# A nanobody at the helical face of GreA

## The target and its site

GreA is a bacterial transcription elongation factor that helps stalled RNA polymerase resume work.

Target sequence: MNEEMIHEPLSGILLTPEGHAALQQELEYLTTVKRPEIADRIRESQQHGEFSEDNSELDEVKFEQAMVENRIGELKAIFGNAHILEPDNIPTDRVGIGSLVTVEDLEFSDKFEVRIVSSIESDPSRDLLSNESPMGTALYGHAPGDSVVFDTPDGKKRYKIHTITR

The site is largely helical, with the nonpolar Phe63, Met67 and Val68 near Tyr29 and Leu30, flanked by the charged Glu26, Arg71 and Glu74. A second patch, mostly loops, runs from Ser119 to Pro134. The starting nanobody sets framework residues and CDR3 against the helices, and CDR2 against the loops.

Starting nanobody: QVQLVESGGGLVQPGGSLRLSCAASGFTLSSYHMYWVRQAPGKGPEWLSHMSNGGYLIKYTDSVKGRFTISRDNAKNTLYLQMNSLKPDDTAVYYCVAYSPGPRPDFYWGQGTQVTVSS

The predicted pose of the binder on its target:
């Protein structure tokens, strides 16, 4: 098990299979739909600009082009530096990327689950917690039964780790 | 309908500070990747800062790193850009941009706010 983790990317980007698939779908849409659409709009705007002193339509479309191309480049860089987690390789003896962690807030006795992911995939509305968040950082590397303490703007929080699953 | 309204621009002396606001409506800011972009007269668009939808991946272009800070207030559905140590070269129209990730990604942006840095 430890030897398989040695194959992690140098950038430290580990993606869940679902996260990787979502990013692939995004890249496919940008390259096959958005990029051609923008190219057509630029061509149309250049025809208008040839007869007008006002090129605001062309400027707007070129802004969108720059943003689309920047995002495509970011996604390609992510894929060039990331590895897909195989679910069977996610350790359950300690919190790692991909871990589904059941925790208890020891002040209020609330139990809940969060999945620890890289910041690229984080989404608090879906309980996908970045390993770089205060809570994610505190949980990372700990085992079932451990308690962790971390600071928030509202004061110290004390959580107990009950289970770690996949 | 997605709508973004930038404000807080104006005239400021070199070395001064401004805080830009971007009020969002029709969507929740934390569901979108957010950007600040500027365009100076006669130049192409320049990406300045990026905050991921989760809020923990924050990036800056080198020319503003250390001087500008992106932040958001989810309760007010508002994005901010704190700009310190402003230089004449920072003179531009500043835009707030929202990017909806997922299977049909798209970009949305507002009308911009003018920032002029001049003595």
């Amino acid at each position: 098990m430890n030897e398989e983790m040695i194959h992690e990317p140098l950038s430290g980007i580990l993606l869940t299979p679902e996260g990787h698939a979502a990013l692939q779908q995004e890249l496919e849409y940008l390259t096959t739909v958005k990029r051609p659409e923008i190219a057509d709009r630029i061509r149309e705007s250049q025809q208008h600009g040839e007869f007008s002193e006002d090129n605001s339509e062309l400027d707007e479309v070129k802004f969108e082009q720059a943003m689309v191309e920047n995002r495509i480049g970011e996604l390609k860089a992510i894929f060039g530096n990331a590895h897909i987690l195989e679910p069977d390789n996610i350790p359950t003896d300690r919190v790692g990327i991909g871990s589904l962690v059941t925790v208890e807030d020891l002040e209020f006795s609330d139990k809940f689950e969060v999945r620890i992911v890289s910041s690229i995939e984080s989404d608090p509305s879906r309980d996908l917690l970045s390993n770089e968040s205060p809570m994610g950082t505190a949980l990372y590397g700990h085992a079932p039964g451990d308690s962790v303490v971390f600071d928030t703007p509202d004061g110290k929080k004390r959580y107990k780790i009950h289970t770690i699953t996949r | 309908q997605v709508q973004l309204v930038e404000s807080g621009g104006g005239l400021v002396q070199p070395g001064g500070s401004l805080r830009l606001s971007c009020a969002a409506s029709g969507f929740t800011l934390s569901s979108y990747h957010m950007y600040w972009v500027r365009q100076a007269p006669g130049k192409g668009p320049e990406w300045l800062s990026h905050m991921s939808n989760g809020g923990y991946l924050i990036k800056y272009t080198d020319s503003v790193k250390g001087r500008f800070t992106i932040s958001r207030d989810n309760a007010k559905n508002t994005l901010y850009l704190q700009m310190n140590s402003l230089k004449p070269d920072d003179t531009a129209v500043y835009y707030c941009v929202a990017y909806s990730p997922g299977p049909r990604p798209d970009f949305y942006w507002g009308q911009g706010t003018q920032v002029t840095v001049s003595s």

Both chains are numbered sequentially, without an antibody numbering scheme. All structures here are models, and every effect on binding comes from a computed interface score rather than an experiment. Each mutant is built from and compared with the reference, the best design so far.

## CDR2 and the loop around Ser122

N53F has a negative predicted effect. The binder's Asn53 only grazes the target's Ser122, yet with phenylalanine the model finds no reliable binding arrangement. So light a contact explains little, though a large nonpolar ring may be awkward beside this polar loop.

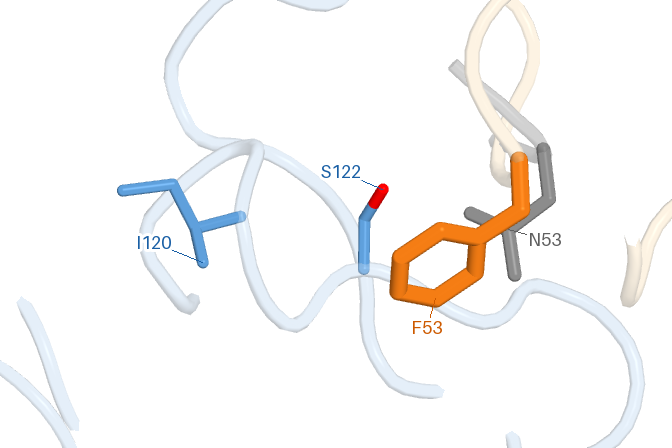
N53F near the target's Ile120 and Ser122, with the old side chain in gray, the new one in orange and target residues in blue. In every panel, a dashed line is a polar contact in that particular model; the text counts only contacts that most of the models share.

Together, G54N and L57Y leave the score essentially unchanged. Where Gly54 skims the target's Ser122 and Pro124, asparagine hydrogen-bonds to Ser122, but Tyr57 loses the hold that leucine has on the target's Ser119 and Ile120. The binder's Pro45 and Trp47 also gain contacts, with Asp59 and Phe63 respectively. Gains and losses may cancel, and neither mutation is kept.

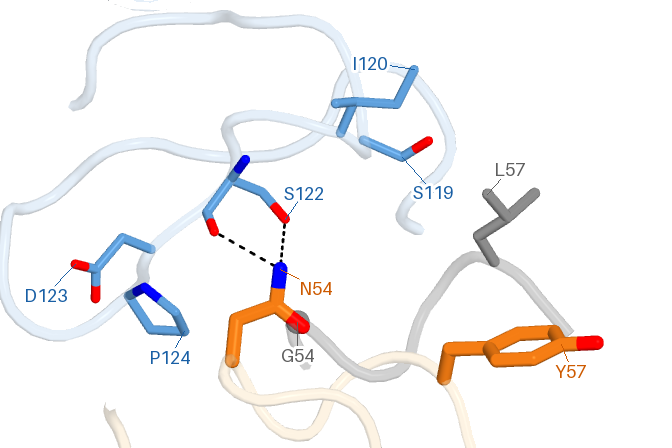
G54N and L57Y beside the target's Ser119, Ile120, Ser122 and Pro124.

## CDR3 against the helices

The P105D mutant is far inferior by the score. The binder's Pro105 rests on the target's Glu26, Tyr29 and Leu30, whereas the mutant cannot be placed with confidence. Aspartate probably suits this spot poorly, bringing negative charge to nonpolar side chains and a glutamate while removing proline's restraint on the loop.

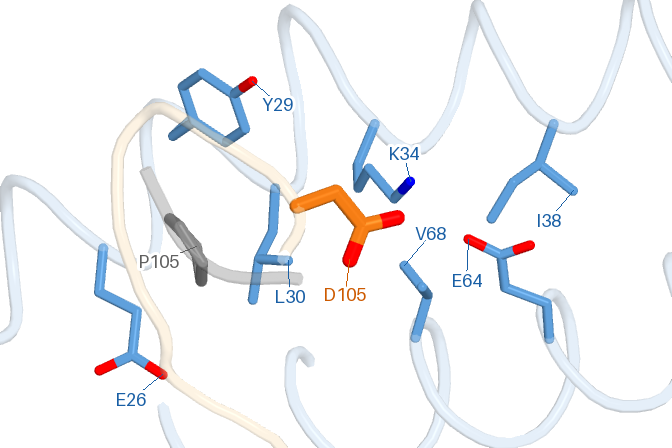
P105D, overlaid on the reference pose, with the target's Glu26, Tyr29 and Leu30.

For F107A, the predicted effect is strongly negative. The binder's Phe107 covers the target's Met67 and Val68, and without it no dependable complex emerges. Alanine's methyl group is presumably too small to fill the ring's place on this hydrophobic surface.

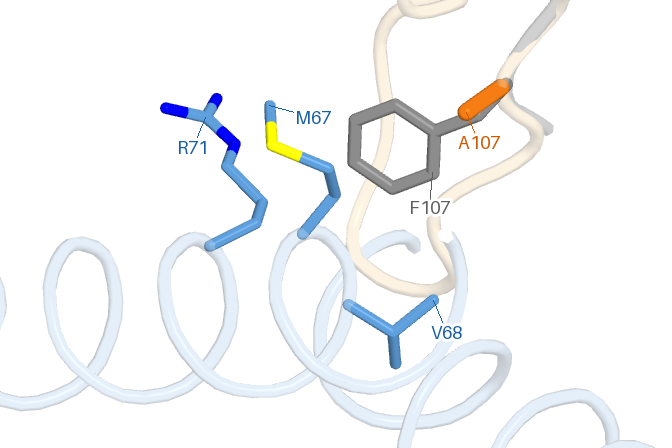
F107A, overlaid on the reference pose, with the target's Met67, Val68 and Arg71.

Combining Y99N with F107L gives a much inferior score. In the reference, the binder's Tyr99 hydrogen-bonds to the target's Glu26 and lies against Arg71, while Phe107 covers the nonpolar patch. The mutant has no trustworthy pose. Both replacements remove an aromatic ring, and their effects cannot be separated.

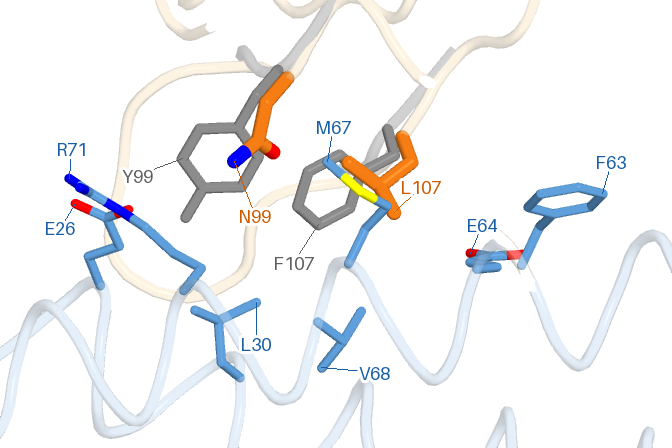
Y99N and F107L, overlaid on the reference pose, with the target's Glu26, Met67, Val68 and Arg71.

## Positions 56 and 57 on the loop patch

L57Y on its own is superior by the score and becomes the reference. Tyrosine keeps leucine's contacts with the target's Ser119 and Ile120, and its broad ring may seat CDR2 more favorably. The backbone of the binder's Tyr56 gains a hydrogen bond to Ser119, Trp47 meets the target's Met67, and His50 reaches Glu74, although Pro105 leaves Glu26. The same tyrosine makes no lasting contact when paired with G54N, so its value appears to depend on its neighbors.

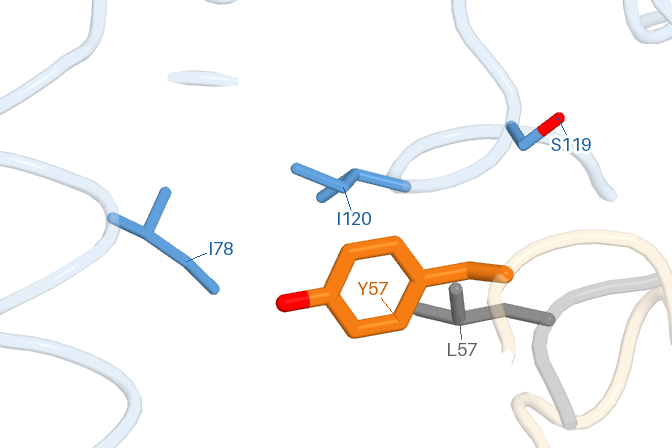
L57Y with the target's Ile78, Ser119 and Ile120.

Y56H has a large negative predicted effect. Besides its backbone hydrogen bond, the binder's Tyr56 spreads across the target's Ser130, Glu132, Ser133 and Pro134. With histidine, the binder's placement becomes uncertain. A smaller, more polar ring may be unable to cover the same stretch.

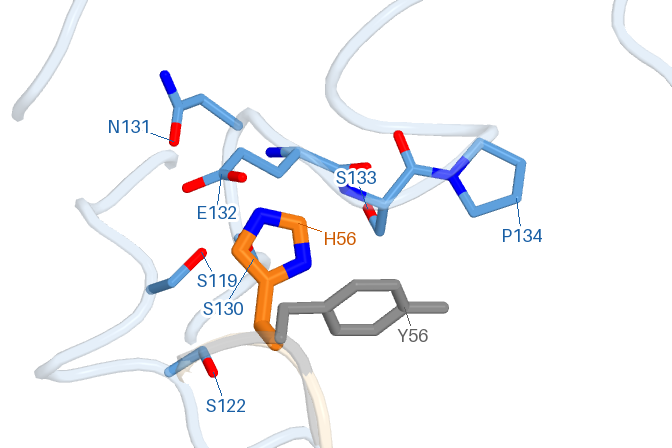
Y56H, overlaid on the reference pose, with the target's Ser119, Ser130, Glu132, Ser133 and Pro134.

A mutant carrying Y56K and P105A is likewise far inferior by the score, and its pose is unresolved. Flexible lysine replaces the flat ring on the target's loop patch, and alanine replaces the proline on the target's Tyr29 and Leu30. Either loss could be responsible.

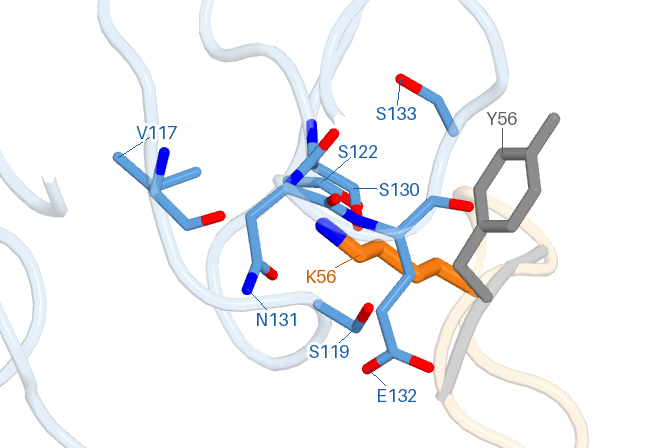
Y56K, overlaid on the reference pose, with the target's Ser119, Ser130, Glu132 and Ser133.

## CDR1 and the central helix

With Y35T, the predicted effect is sharply negative. The binder's Tyr35, which starts out on the target's Met67, lies against Glu74 in the current reference and hydrogen-bonds to it. The threonine mutant yields no credible pose. Threonine also has a hydroxyl, but probably holds it too close to the backbone to reach the carboxylate.

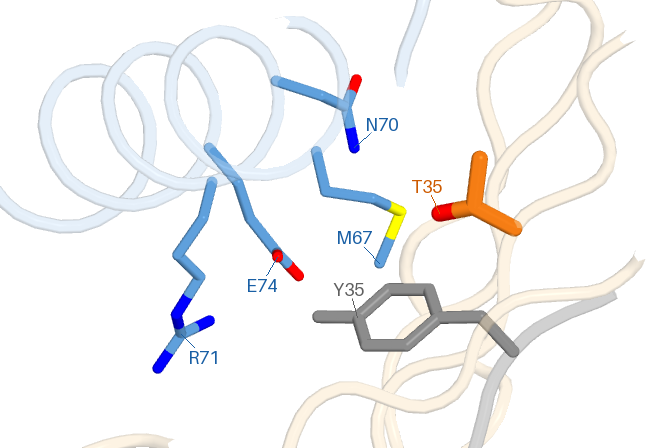
Y35T with the target's Met67, Asn70, Arg71 and Glu74.

Y35A with F107L also proves far inferior by the score. Alanine cannot form the side-chain bond to the target's Glu74, and leucine offers Met67 and Val68 less surface than phenylalanine does. The model settles on no convincing complex, and the individual costs are unknown.

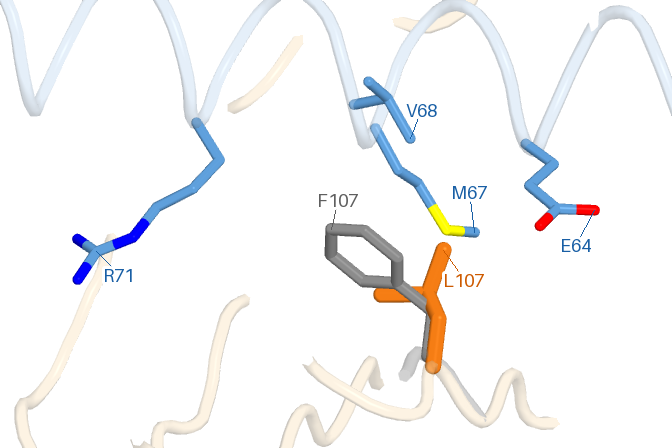
F107L, overlaid on the reference pose, with the target's Glu64, Met67, Val68 and Arg71.

## The loops on either side of the site

The predicted effect of P101G with D106E is positive, and both mutations join the reference. The binder's Pro101 has no stable target contact, and glycine merely brushes the target's Glu26. Asp106 forms a salt bridge with the target's Lys34 in the starting design, but has no steady partner by this stage, and glutamate finds none either. Contacts thus do not explain the gain. A more flexible CDR3 might help, but neither mutation is tested alone.

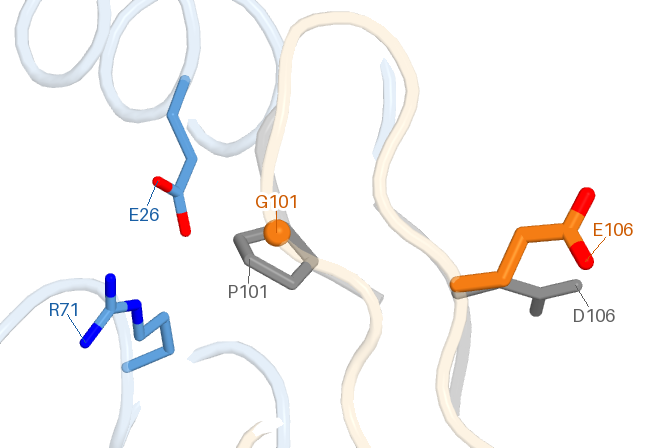
P101G and D106E with the target's Glu26 and Arg71.

Y99W plus P105N scores as markedly inferior, with no well-defined pose. Tryptophan is bulkier than tyrosine and lacks its hydroxyl for bonding to the target's Glu26, while asparagine brings a polar amide to Tyr29 and Leu30. Both are plausible causes.

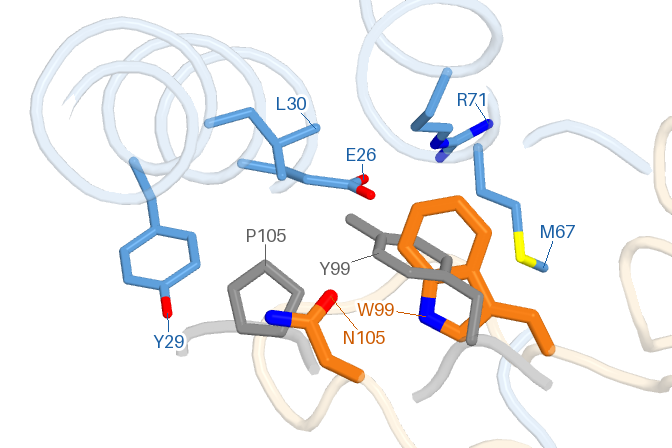
Y99W and P105N with the target's Glu26, Tyr29, Leu30 and Arg71.

For Y57Q, the predicted effect is negative. Tyrosine sits firmly on the target's Ser119 and Ile120, which glutamine hardly reaches. Since leucine also packs here, the position seems to favor substantial nonpolar surface over a flexible amide.

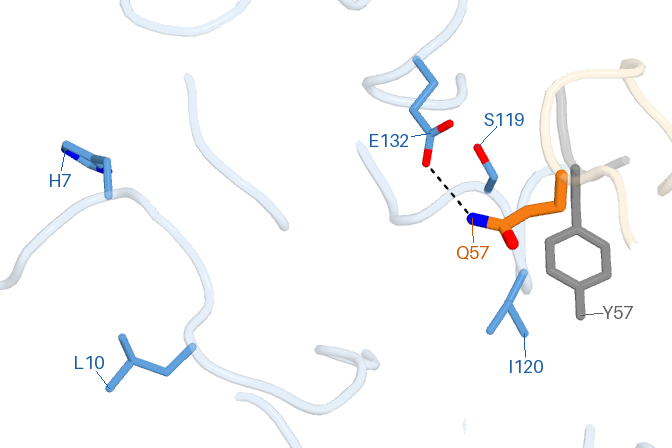
Y57Q with the target's Ser119, Ile120 and Glu132.

## Position 35 and Glu74

Pairing Y35N with K59A produces a far inferior score. The mutations remove the tyrosine bonded to the target's Glu74 and the lysine lying against its Glu8, and the resulting complex cannot be modelled with confidence.

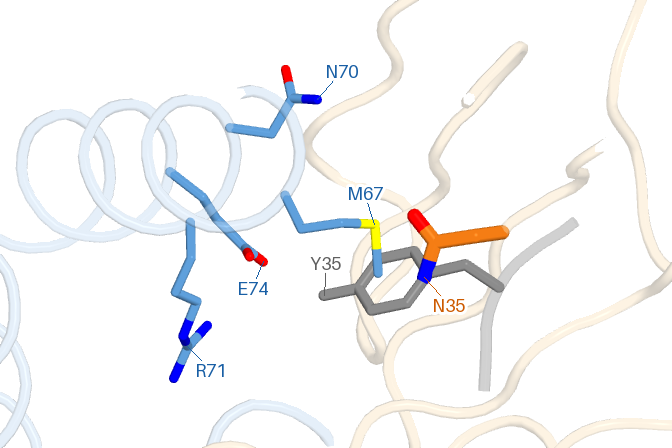
Y35N, from the double mutant, with the target's Met67, Asn70, Arg71 and Glu74.

Y35N alone has a strongly negative predicted effect as well. Asn35 makes no persistent target contact, the binder shifts, and its Tyr57 now meets the target's Glu74. As with threonine, hydrogen-bonding ability seems of little use without reach. This mutation could account for the preceding result, leaving the importance of the binder's Lys59 open.

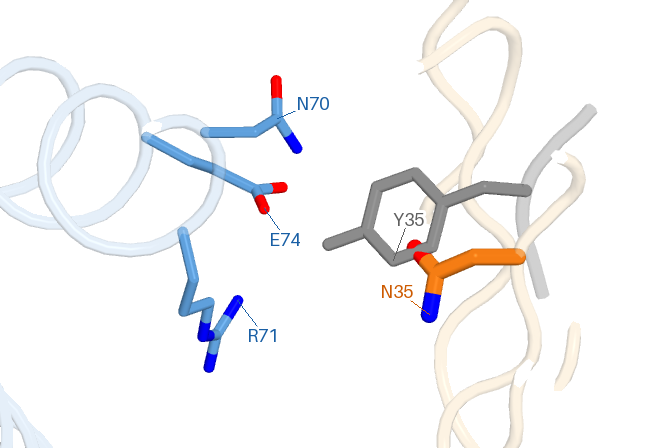
Y35N with the target's Asn70, Arg71 and Glu74.

The mutant with Y35F and Y99D is greatly inferior by the score and lacks a reliable pose. Phenylalanine keeps the ring but loses the hydroxyl that bonds to the target's Glu74. Aspartate puts a negative charge where Tyr99 bonds to the target's Glu26. The pairing prevents any verdict on the hydroxyl alone.

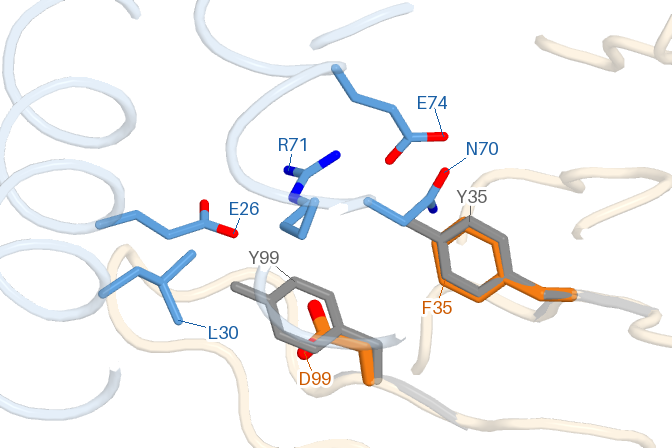
Y35F and Y99D, overlaid on the reference pose, with the target's Glu26, Arg71 and Glu74.

Y35R with F107W has a negative predicted effect, though a milder one than the other mutants at position 35. Arginine is long enough to form a salt bridge with the target's Glu74 and a hydrogen bond to Asn70. Tryptophan keeps the Met67 and Val68 contacts and adds Leu30 and Arg71, while the binder's Pro105 regains Glu26. CDR2, however, loses ground: His50 no longer bonds to Glu74, Tyr56 leaves Ser130 and Tyr57 leaves Ile120. The local gains may come at the expense of the wider fit.

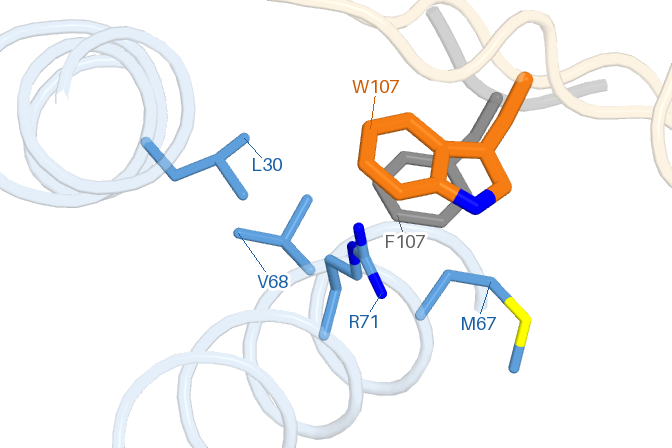
F107W with the target's Leu30, Met67, Val68 and Arg71.

## The contact with Tyr29

R104L is neutral by the score and is not adopted. Arginine and leucine both lean on the target's Tyr29, which suggests that this contact relies on the side chain's carbon atoms more than on charge.

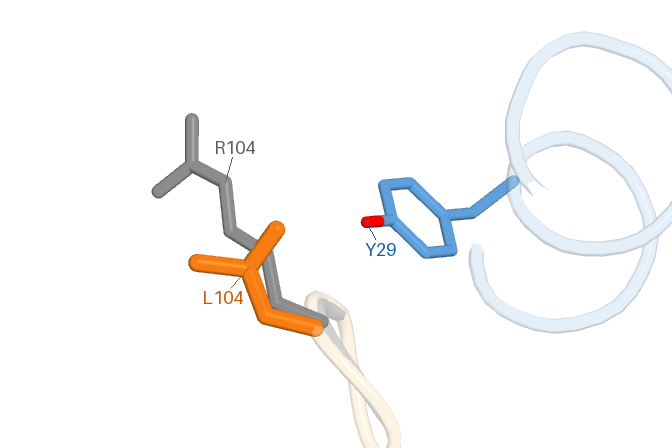
R104L against the target's Tyr29.

## The interface as a whole

The best design carries L57Y, P101G and D106E. It is far superior to the starting nanobody by the score, and its predicted interface has moderate confidence.

Final nanobody: QVQLVESGGGLVQPGGSLRLSCAASGFTLSSYHMYWVRQAPGKGPEWLSHMSNGGYYIKYTDSVKGRFTISRDNAKNTLYLQMNSLKPDDTAVYYCVAYSGGPRPEFYWGQGTQVTVSS

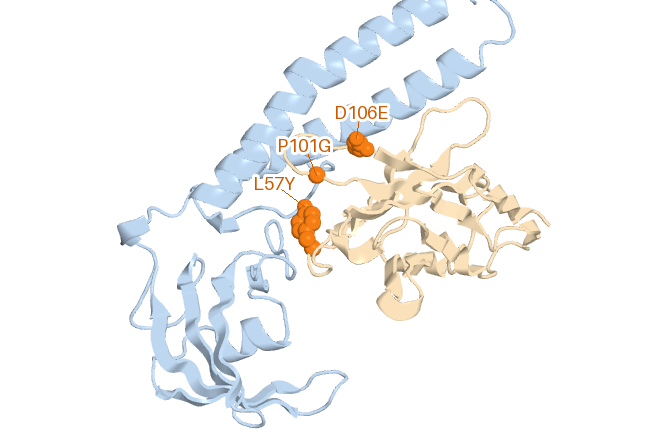
The final complex, with the target in pale blue, the binder in pale orange and side chains that differ from the start as orange spheres.

The predictions favor a binder with a hydrophobic center. Its Phe107 covers the target's Met67 and Val68, and its Pro105 lies on Tyr29 and Leu30. The framework residues Val37, Pro45, Trp47, Tyr95 and Trp109, none of them varied here, gather around the target's Phe63 and Met67.

Around that center, the models favor tyrosines. The binder's Tyr35 reaches the target's Glu74, supported by His50, and its Tyr99 bonds to Glu26, although Tyr99 is never changed alone. On the loop patch, Tyr56 covers the stretch from Ser130 to Pro134, and Tyr57 rests on Ser119 and Ile120. Away from the firm contacts, Gly101 and Glu106 are favored as a pair, and position 104 accepts arginine or leucine.

The predictions argue against short side chains at binder positions 35 and 107, histidine at 56, glutamine at 57, aspartate at 105 and phenylalanine at 53. They also discourage adding contacts in one place when doing so loosens CDR2 from the loop patch.